# Mutating an antibody Fv against a Tepidibacter ACT domain protein

The target is the UPF0735 ACT domain-containing protein SAMN02744037_01805 from Tepidibacter, possibly just one domain of it: MTKKVFYLIDEEVVPEIYKKVVEVKKILSSGKVSQVTEAVKVIGISRGAFYKYKDYVFLSTNDQLGHIVTLSFFLDHTKGVLSGVLNKVADLGGNIITINQNIPIDEVASLTLTIDTKDMKVSIDELIQEVKKLKGVCSLEILSRK

The starting Fv: VH: EVQLQESGAELMKPGASVKISCKATGYTFTESYMEWIKQRPGHSLEWIGEIDVEDGETYYNEKVKGKVTFTADASSNTAYMQLSSLTSEDSAVYYCARINNGVYYWGQGTTLTVSS VL: DIELTQSPATLSVTPGDSVSLSCRASQSVNNYLHWYQQKSHESPRLLIKYADTLESGIPSRFSGSGSGTDFTLSINSVETEDFGVYFCQQFGSAPTTFGGGTKLDIK

Co-folded model of the target and the binder:
Amino acid sequence: MTKKVFYLIDEEVVPEIYKKVVEVKKILSSGKVSQVTEAVKVIGISRGAFYKYKDYVFLSTNDQLGHIVTLSFFLDHTKGVLSGVLNKVADLGGNIITINQNIPIDEVASLTLTIDTKDMKVSIDELIQEVKKLKGVCSLEILSRK
Amino acid sequence: EVQLQESGAELMKPGASVKISCKATGYTFTESYMEWIKQRPGHSLEWIGEIDVEDGETYYNEKVKGKVTFTADASSNTAYMQLSSLTSEDSAVYYCARINNGVYYWGQGTTLTVSS
Amino acid sequence: DIELTQSPATLSVTPGDSVSLSCRASQSVNNYLHWYQQKSHESPRLLIKYADTLESGIPSRFSGSGSGTDFTLSINSVETEDFGVYFCQQFGSAPTTFGGGTKLDIK
Repeated sequence: MTKKVFYLIDEEVVPEIYKKVVEVKKILSSGKVSQVTEAVKVIGISRGAFYKYKDYVFLSTNDQLGHIVTLSFFLDHTKGVLSGVLNKVADLGGNIITINQNIPIDEVASLTLTIDTKDMKVSIDELIQEVKKLKGVCSLEILSRK
Repeated sequence: EVQLQESGAELMKPGASVKISCKATGYTFTESYMEWIKQRPGHSLEWIGEIDVEDGETYYNEKVKGKVTFTADASSNTAYMQLSSLTSEDSAVYYCARINNGVYYWGQGTTLTVSS
Repeated sequence: DIELTQSPATLSVTPGDSVSLSCRASQSVNNYLHWYQQKSHESPRLLIKYADTLESGIPSRFSGSGSGTDFTLSINSVETEDFGVYFCQQFGSAPTTFGGGTKLDIK
């Protein structure tokens, strides 16, 4: 599994084609146009260019004003694992807004947390690193930042 | 600044063929489509078709299948429309156009007159 | 194909009048509609993009409104240079289609 690295780039210096890829994504998500072939024609970029970049270029809505982060975990379904995660997040200053844990399969349960990071003592990346160190945390990824 | 420069007006005989060019500057030619639009005197504008400049794929209005052929030359940033078997119904102004974020940028138009 | 019906076909006005031109689509095009002015022997000039957004360099006396199927181009205090044909274009569904136009005449 290869770890992907993303850069944050001010739109003023972003190549025009990347901005258009984002615009195609916007109109598709709005439901105004349902098919890629029409959406790319509306915006005026080739379908090939869209597919070339669509999985690499994203609009970040998470700036210094957005403090809501959603995390997805896979946890061992053993006593104390869930509470350990929740306590660590709280100790680092994260305010837990929602918790969703699915029924375990083969002693592994999925967990989705939504956290307000406004008053956190550490960066979200540091929080993720600390939580990954806990016993029973199999994986962790960011689903969204708002 | 986006500019589309079309070839000059043509007077043609019925049955002949003509090739209209559209030279593009000011944007990345190979990452977009070129549109072709027809306007007969006294009629509304009518979409003829388009070419995906990146891979050369063409899309034609059903009314013009077999009459028009689109090509593009990436090295010269030029798109072409060839009309064959000309009739008086082909007398019109022909525009190329480029779409940028939904906005159409038009060439100056090429007037084609087919004199019977 | 989406049919665009413009009304009226011809409109005669005196400079200073305010007018409204209609474009009706046969099915919804959301806000994917442009308004153009076309004078004799010229390519179309974009006035209003995306139904209601004034194009840069176009006088503020032009405005657009509507969404879905019913669209209006308004001209406040018509000037003599505003003569010409005005037409709408939908680009929300392939193929792009154009209205038959409204001819604006000066009395």

The site is largely helical and centres on the target's Val40 to Ala49, flanked by Ile17, Lys20 and Val33. Initially, heavy CDR-H3 hydrogen-bonds to the target backbone at Val42 and Ile43, CDR-H2 carboxylates pair with Lys41 and Arg47, and light-chain aromatics rest on Val33 and Val42.

All structures and binding outcomes here are computed, and none has been measured. Numbering runs sequentially along each chain, not by an antibody scheme. Binder residues are labelled heavy or light, and the rest are the target's. Each mutant is built on and compared with the template, meaning the best design so far.

## 1. Heavy I99L + N101T

Both positions are in CDR-H3, where heavy Ile99 lies against Gly44 and heavy Asn101 makes a backbone hydrogen bond with Ile43. This mutant is predicted to engage the target less strongly than the template does.

It has no reliable modelled pose. Both mutations change side-chain branching, which could disturb a loop that binds through its backbone, but their effects cannot be separated.

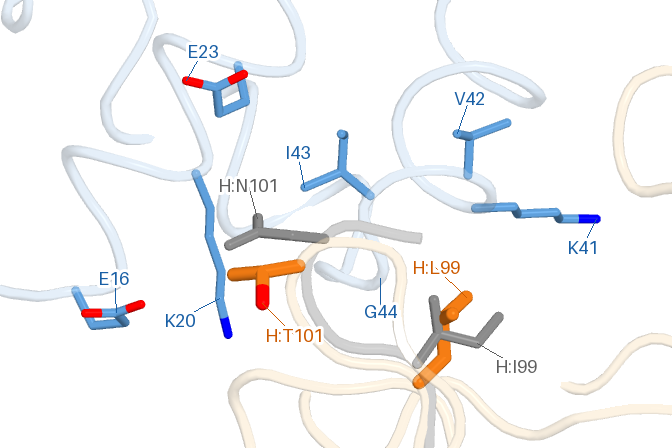
Heavy I99L + N101T laid onto the template's pose near target Lys20, Ile43 and Gly44, with old side chains gray, new ones orange and target residues blue. Throughout, dashed lines are the polar contacts of just the one model drawn; the text follows the consensus of the predictions, so the two can differ.

## 2. Light A94S

Light Ala94, in CDR-L3, only grazes Glu38. With serine there, predicted binding goes up.

Light Ser94 brushes both Glu38 and Lys41, while heavy Tyr33 loses its packing on Ile45. A small hydroxyl plausibly suits this charged edge, though such faint contacts hardly explain the gain. A94S joins the template.

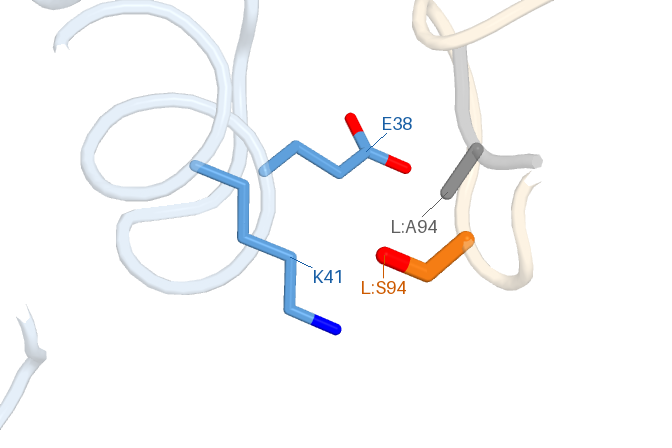
Light A94S beside target Glu38 and Lys41.

## 3. Heavy D55E

Heavy Asp55, in CDR-H2, makes marginal contact with Gly48. Lengthening it to glutamate weakens predicted affinity.

Heavy Glu55 now packs against Gly48, so more contact is not automatically better. The extra methylene may add flexibility without giving the charge a partner.

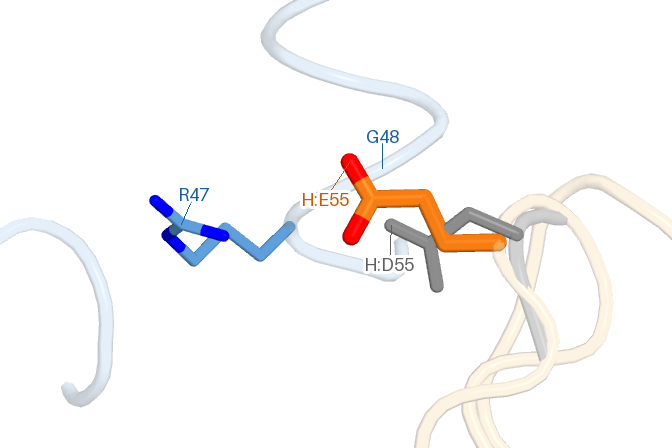
Heavy D55E near target Arg47 and Gly48.

## 4. Heavy Y33I + light S94M

Heavy Tyr33, in CDR-H1, leans on Lys41 and Ser46 and hydrogen-bonds to the Arg47 backbone. Light Ser94 skims Glu38 and Lys41. The double mutant underperforms the template in predicted binding.

Its placement on the target is uncertain. Isoleucine lacks tyrosine's ring and hydroxyl, and methionine puts a greasy chain beside two charges, so either could be responsible.

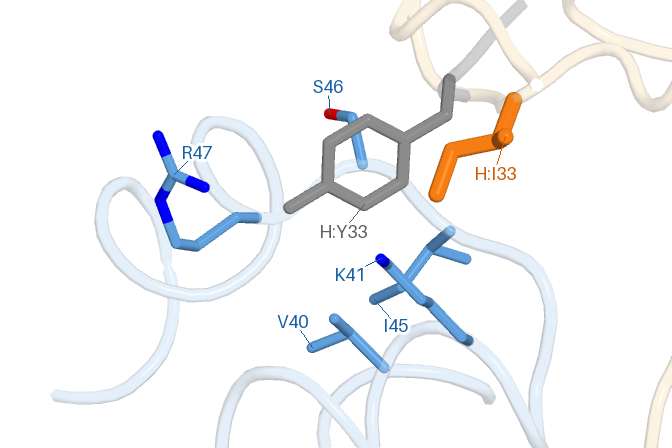
Heavy Y33I with target Lys41, Ile45, Ser46 and Arg47.

## 5. Light Y32T

Light Tyr32, in CDR-L1, covers Val33 and Val42. The threonine mutant is expected to engage the target far less strongly than the template does.

No dependable pose emerges. Threonine keeps a hydroxyl but is probably too short to cover these valines, which suggests the ring is what matters.

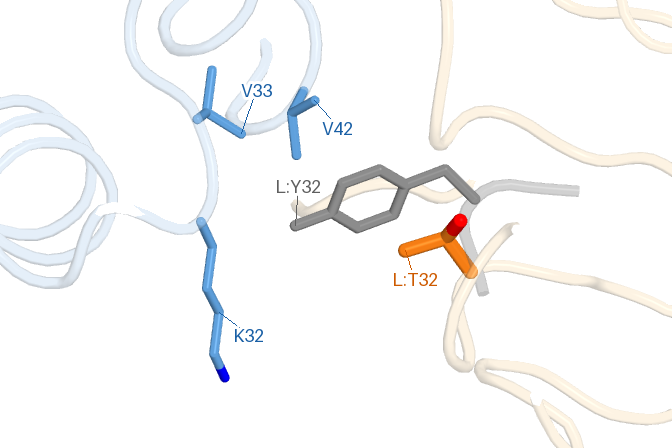
Light Y32T near target Lys32, Val33 and Val42.

## 6. Heavy N101F

Heavy Asn101 holds the target through its backbone bond to Ile43. With phenylalanine in its place, computed binding goes up.

The backbone bond survives, and the ring settles on Glu16, Lys19, Lys20 and Glu23. These helix residues have charged tips but hydrocarbon stems, which likely form a shelf that asparagine left unused.

Other contacts shift too. Heavy Tyr33 regains Ile45 but loses its bond to the Arg47 backbone, heavy Glu50 packs on Lys41, heavy Glu54 replaces heavy Asp52 in bonding to Ser46, and heavy Ser32 releases the Gly44 backbone. N101F is carried forward.

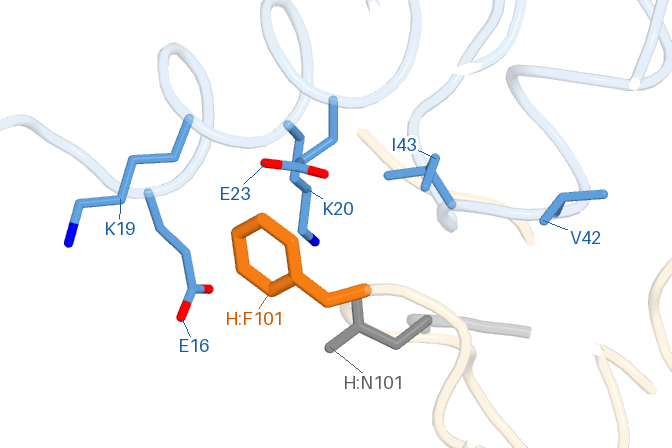
Heavy N101F with target Glu16, Lys19, Lys20, Glu23 and Ile43.

## 7. Heavy V53A

Heavy Val53 sits in CDR-H2 without any persistent target contact. Trimming it to alanine leaves predicted affinity about as it is.

Alanine makes no lasting contact either, and the loop apparently tolerates the smaller residue. The template keeps valine.

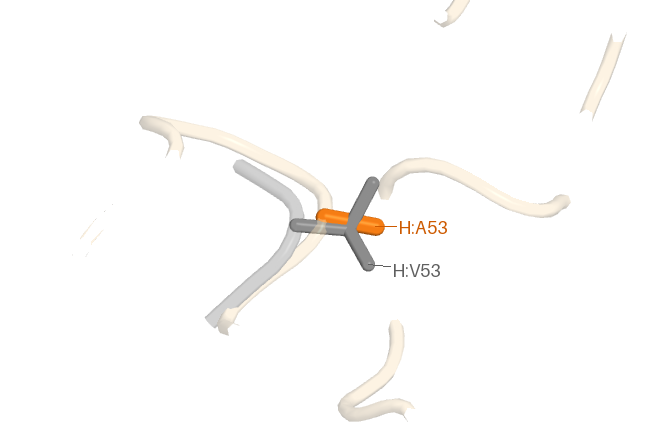
Heavy V53A, with no target residue close enough to be drawn.

## 8. Heavy D55E + G102Y

In this template heavy Asp55 has no stable partner, while heavy Gly102, in CDR-H3, makes backbone hydrogen bonds with Val42 and Ile43. The mutant underperforms the template in modelled binding.

Heavy Glu55 grazes Arg47 and Gly48. Heavy Tyr102 packs on Val42 and Ile43 but keeps only the Val42 bond. Heavy Ile99 comes off Gly44, light Phe91 comes off Val42, and heavy Glu54 loses its bond to the Gly48 backbone. New contacts from heavy Asp52 to Ser46 and Arg47, and from heavy Asn100 to Glu16, evidently do not compensate.

Tyrosine may crowd a spot where glycine allows a close approach. However, D55E was already unfavorable alone, so G102Y cannot be singled out.

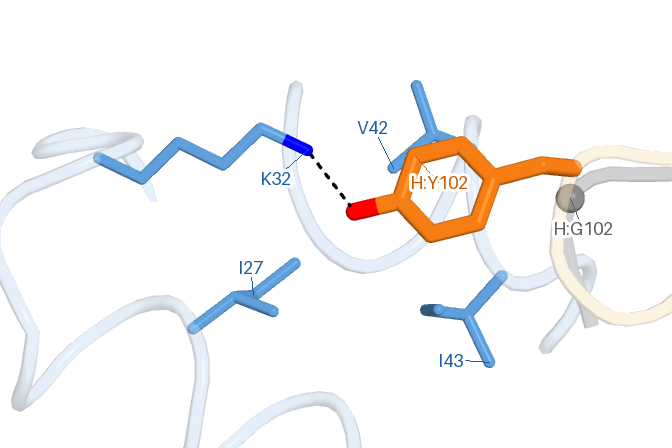
Heavy G102Y with target Ile27, Val42 and Ile43.

## 9. Heavy Y59G

Heavy Tyr59, in CDR-H2, rests against Lys41. The glycine mutant is predicted to engage the target about as strongly as the template does.

The contact disappears with the side chain, so this ring seems to contribute little overall. The template is unchanged.

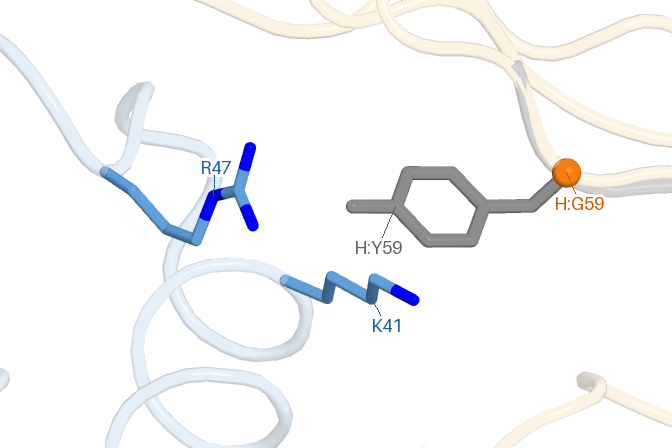
Heavy Y59G near target Lys41 and Arg47.

## 10. Heavy I99T + light F91Y

Heavy Ile99 sits on Gly44, and light Phe91, in CDR-L3, sits on Val42. With these two mutations, predicted binding goes down sharply.

The complex cannot be modelled with confidence. Each mutation brings a hydroxyl to a nonpolar contact, where burying it without a partner could be costly, but neither is tested alone.

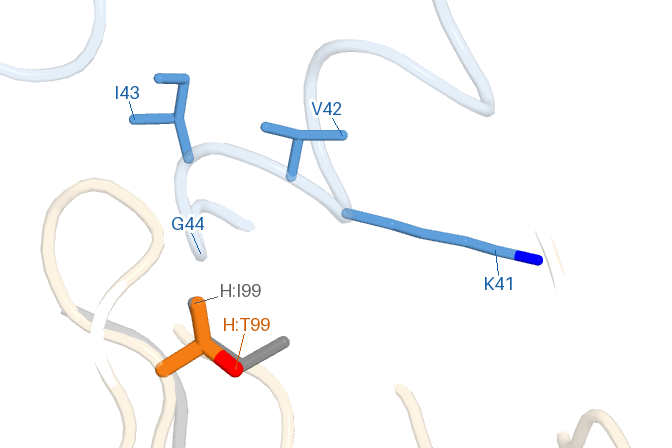
Heavy I99T near target Val42, Ile43 and Gly44.

## 11. Heavy I99W + light Y32Q

Heavy Ile99 again starts against Gly44, and light Tyr32 lies along Lys32 in this template. The pair greatly weakens predicted affinity.

There is no trustworthy pose to inspect. Tryptophan may be too large for the space at Gly44, while glutamine removes the same light-chain ring whose loss was so costly in mutant 5.

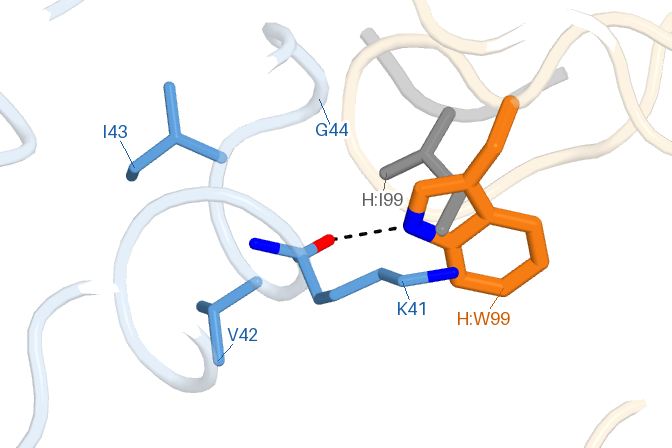
Heavy I99W near target Val42, Ile43 and Gly44.

## 12. Heavy I99Q + light S94N

These mutations replace heavy Ile99, over Gly44, and light Ser94, which now makes a backbone hydrogen bond to Glu38. The mutant falls far short of the template in computed binding.

Its binding geometry is unresolved. A polar amide may suit the Gly44 contact poorly, although asparagine could also upset CDR-L3.

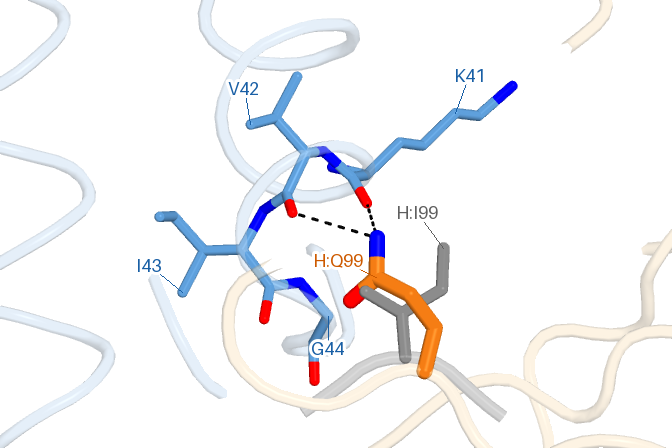
Heavy I99Q near target Lys41, Ile43 and Gly44.

## 13. Heavy E50D + Y59S

Both CDR-H2 residues pack on Lys41, and heavy Glu50 also forms a salt bridge with it. This mutant is predicted to engage the target more strongly than the template does.

Heavy Asp50 keeps the salt bridge, heavy Ser59 adds a hydrogen bond to Lys41, and heavy Asp52 gains packing on Ser46. Two short polar groups may accommodate the lysine's charged tip better. That fits the tyrosine being dispensable in mutant 9, though the credit belongs to the pair. Both enter the template.

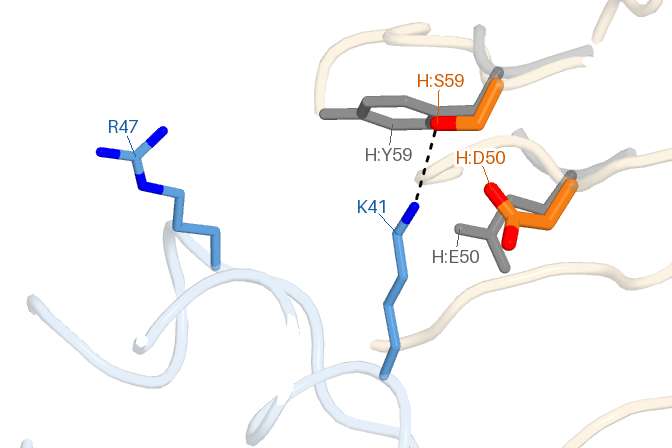
Heavy E50D + Y59S with target Lys41 and Arg47.

## 14. Heavy I99T + N100R

Heavy Ile99 contacts Gly44, and its CDR-H3 neighbour, heavy Asn100, hydrogen-bonds to Lys20. With this pair, modelled binding goes down.

Heavy Thr99 still reaches Gly44, while heavy Arg100 trades the Lys20 bond for packing and a salt bridge with Glu16. Heavy Glu31 and Asp50 gain packing on Ala49 and Lys41 respectively, but heavy Gly102 loses its backbone bond to Ile43. The new salt bridge may not repay the lost hydrogen bonds, or threonine may simply fill its space less well.

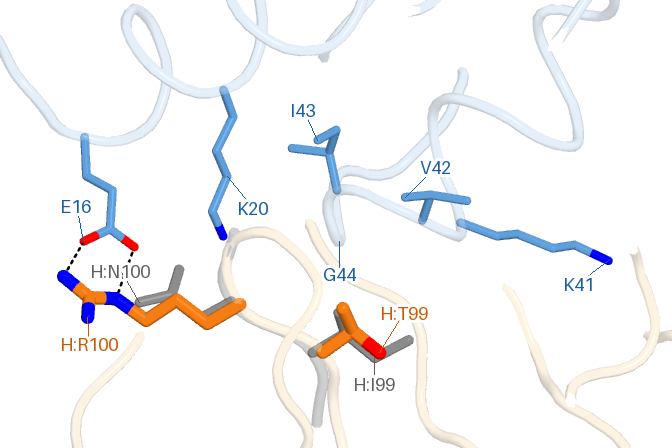
Heavy I99T + N100R with target Glu16, Lys20, Ile43 and Gly44.

## 15. Light N31D + Y32F

In CDR-L1, light Asn31 just brushes Lys32, and light Tyr32 packs on Lys32 and Val33. Changing both improves predicted affinity.

Light Asp31 forms a salt bridge with Lys32. Light Phe32 keeps the tyrosine's contacts and adds Ile27. Charge pairing and a more hydrophobic ring could both help, and their shares are unknown. Unlike threonine and glutamine, phenylalanine preserves the aromatic surface. Both mutations are kept.

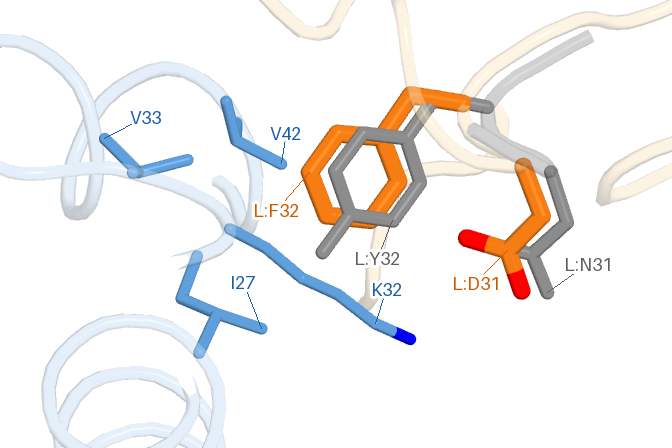
Light N31D + Y32F with target Ile27, Lys32, Val33 and Val42.

## 16. Heavy F101Y + light S93D

Heavy Phe101 lies across Glu16, Lys19, Lys20 and Glu23 and bonds to the Ile43 backbone. Light Ser93, in CDR-L3, is at the fringe of Glu38. The mutant underperforms the template in predicted binding.

Heavy Tyr101 retains those contacts and adds a hydrogen bond to Glu16. However, light Asp93 puts a negative charge near Glu38, and heavy Gly102 loses its Ile43 bond. Repulsion is a plausible cause, but the tyrosine is not cleared.

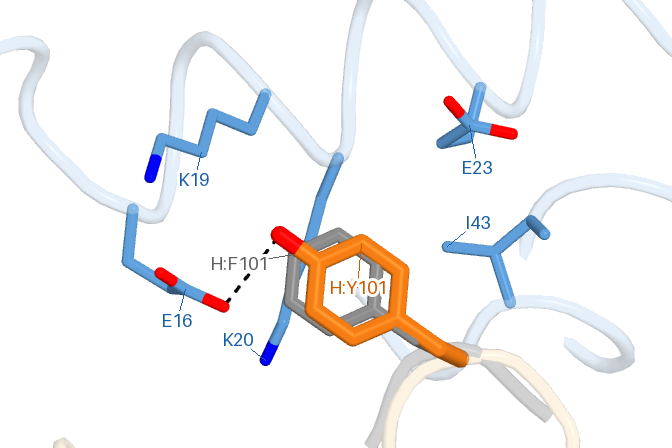
Heavy F101Y with target Glu16, Lys19, Lys20, Glu23 and Ile43.

## What this target wants

The best design is mutant 15, carrying heavy E50D + Y59S + N101F and light N31D + Y32F + A94S. It has a confidently modelled interface and is predicted to bind far better than the starting Fv.

Its sequence: VH: EVQLQESGAELMKPGASVKISCKATGYTFTESYMEWIKQRPGHSLEWIGDIDVEDGETSYNEKVKGKVTFTADASSNTAYMQLSSLTSEDSAVYYCARINFGVYYWGQGTTLTVSS VL: DIELTQSPATLSVTPGDSVSLSCRASQSVNDFLHWYQQKSHESPRLLIKYADTLESGIPSRFSGSGSGTDFTLSINSVETEDFGVYFCQQFGSSPTTFGGGTKLDIK

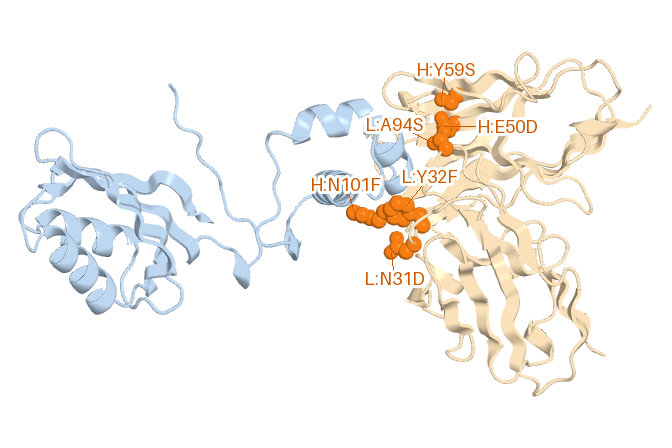
The whole final complex, with the target pale blue, the binder pale orange and side chains that differ from the start as orange spheres.

At the centre, the predictions favor a CDR-H3 that keeps its backbone bonds to Val42 and Ile43. That means phenylalanine at heavy 101, covering the Glu16 to Glu23 stretch, with heavy Ile99 on Gly44, heavy Asn100 at Lys20 and glycine at heavy 102. Every mutant replacing heavy Ile99 fares worse, though each also carries a second mutation.

They also favor aromatic rings at light 32 over Ile27 and Val33, light 91 over Val42, and heavy 33 along Val40 to Arg47. The evidence is strongest for light 32.

Around this core, the preferred designs meet the target's positive charges with acidic or small polar groups: heavy Asp50 and Ser59 at Lys41, light Asp31 at Lys32, and heavy Asp52, Asp55 and Glu57 at Arg47. Heavy Glu54 bonds to Ser46, Gly48 and Ala49, and a small serine suits light 94 beside Glu38.

The predictions argue against losing the ring at light 32 or lengthening heavy Asp55 and, less firmly, against bulk at heavy 102 or an acid next to Glu38. They do not favor an extra side-chain contact that comes with the loss of a central backbone hydrogen bond.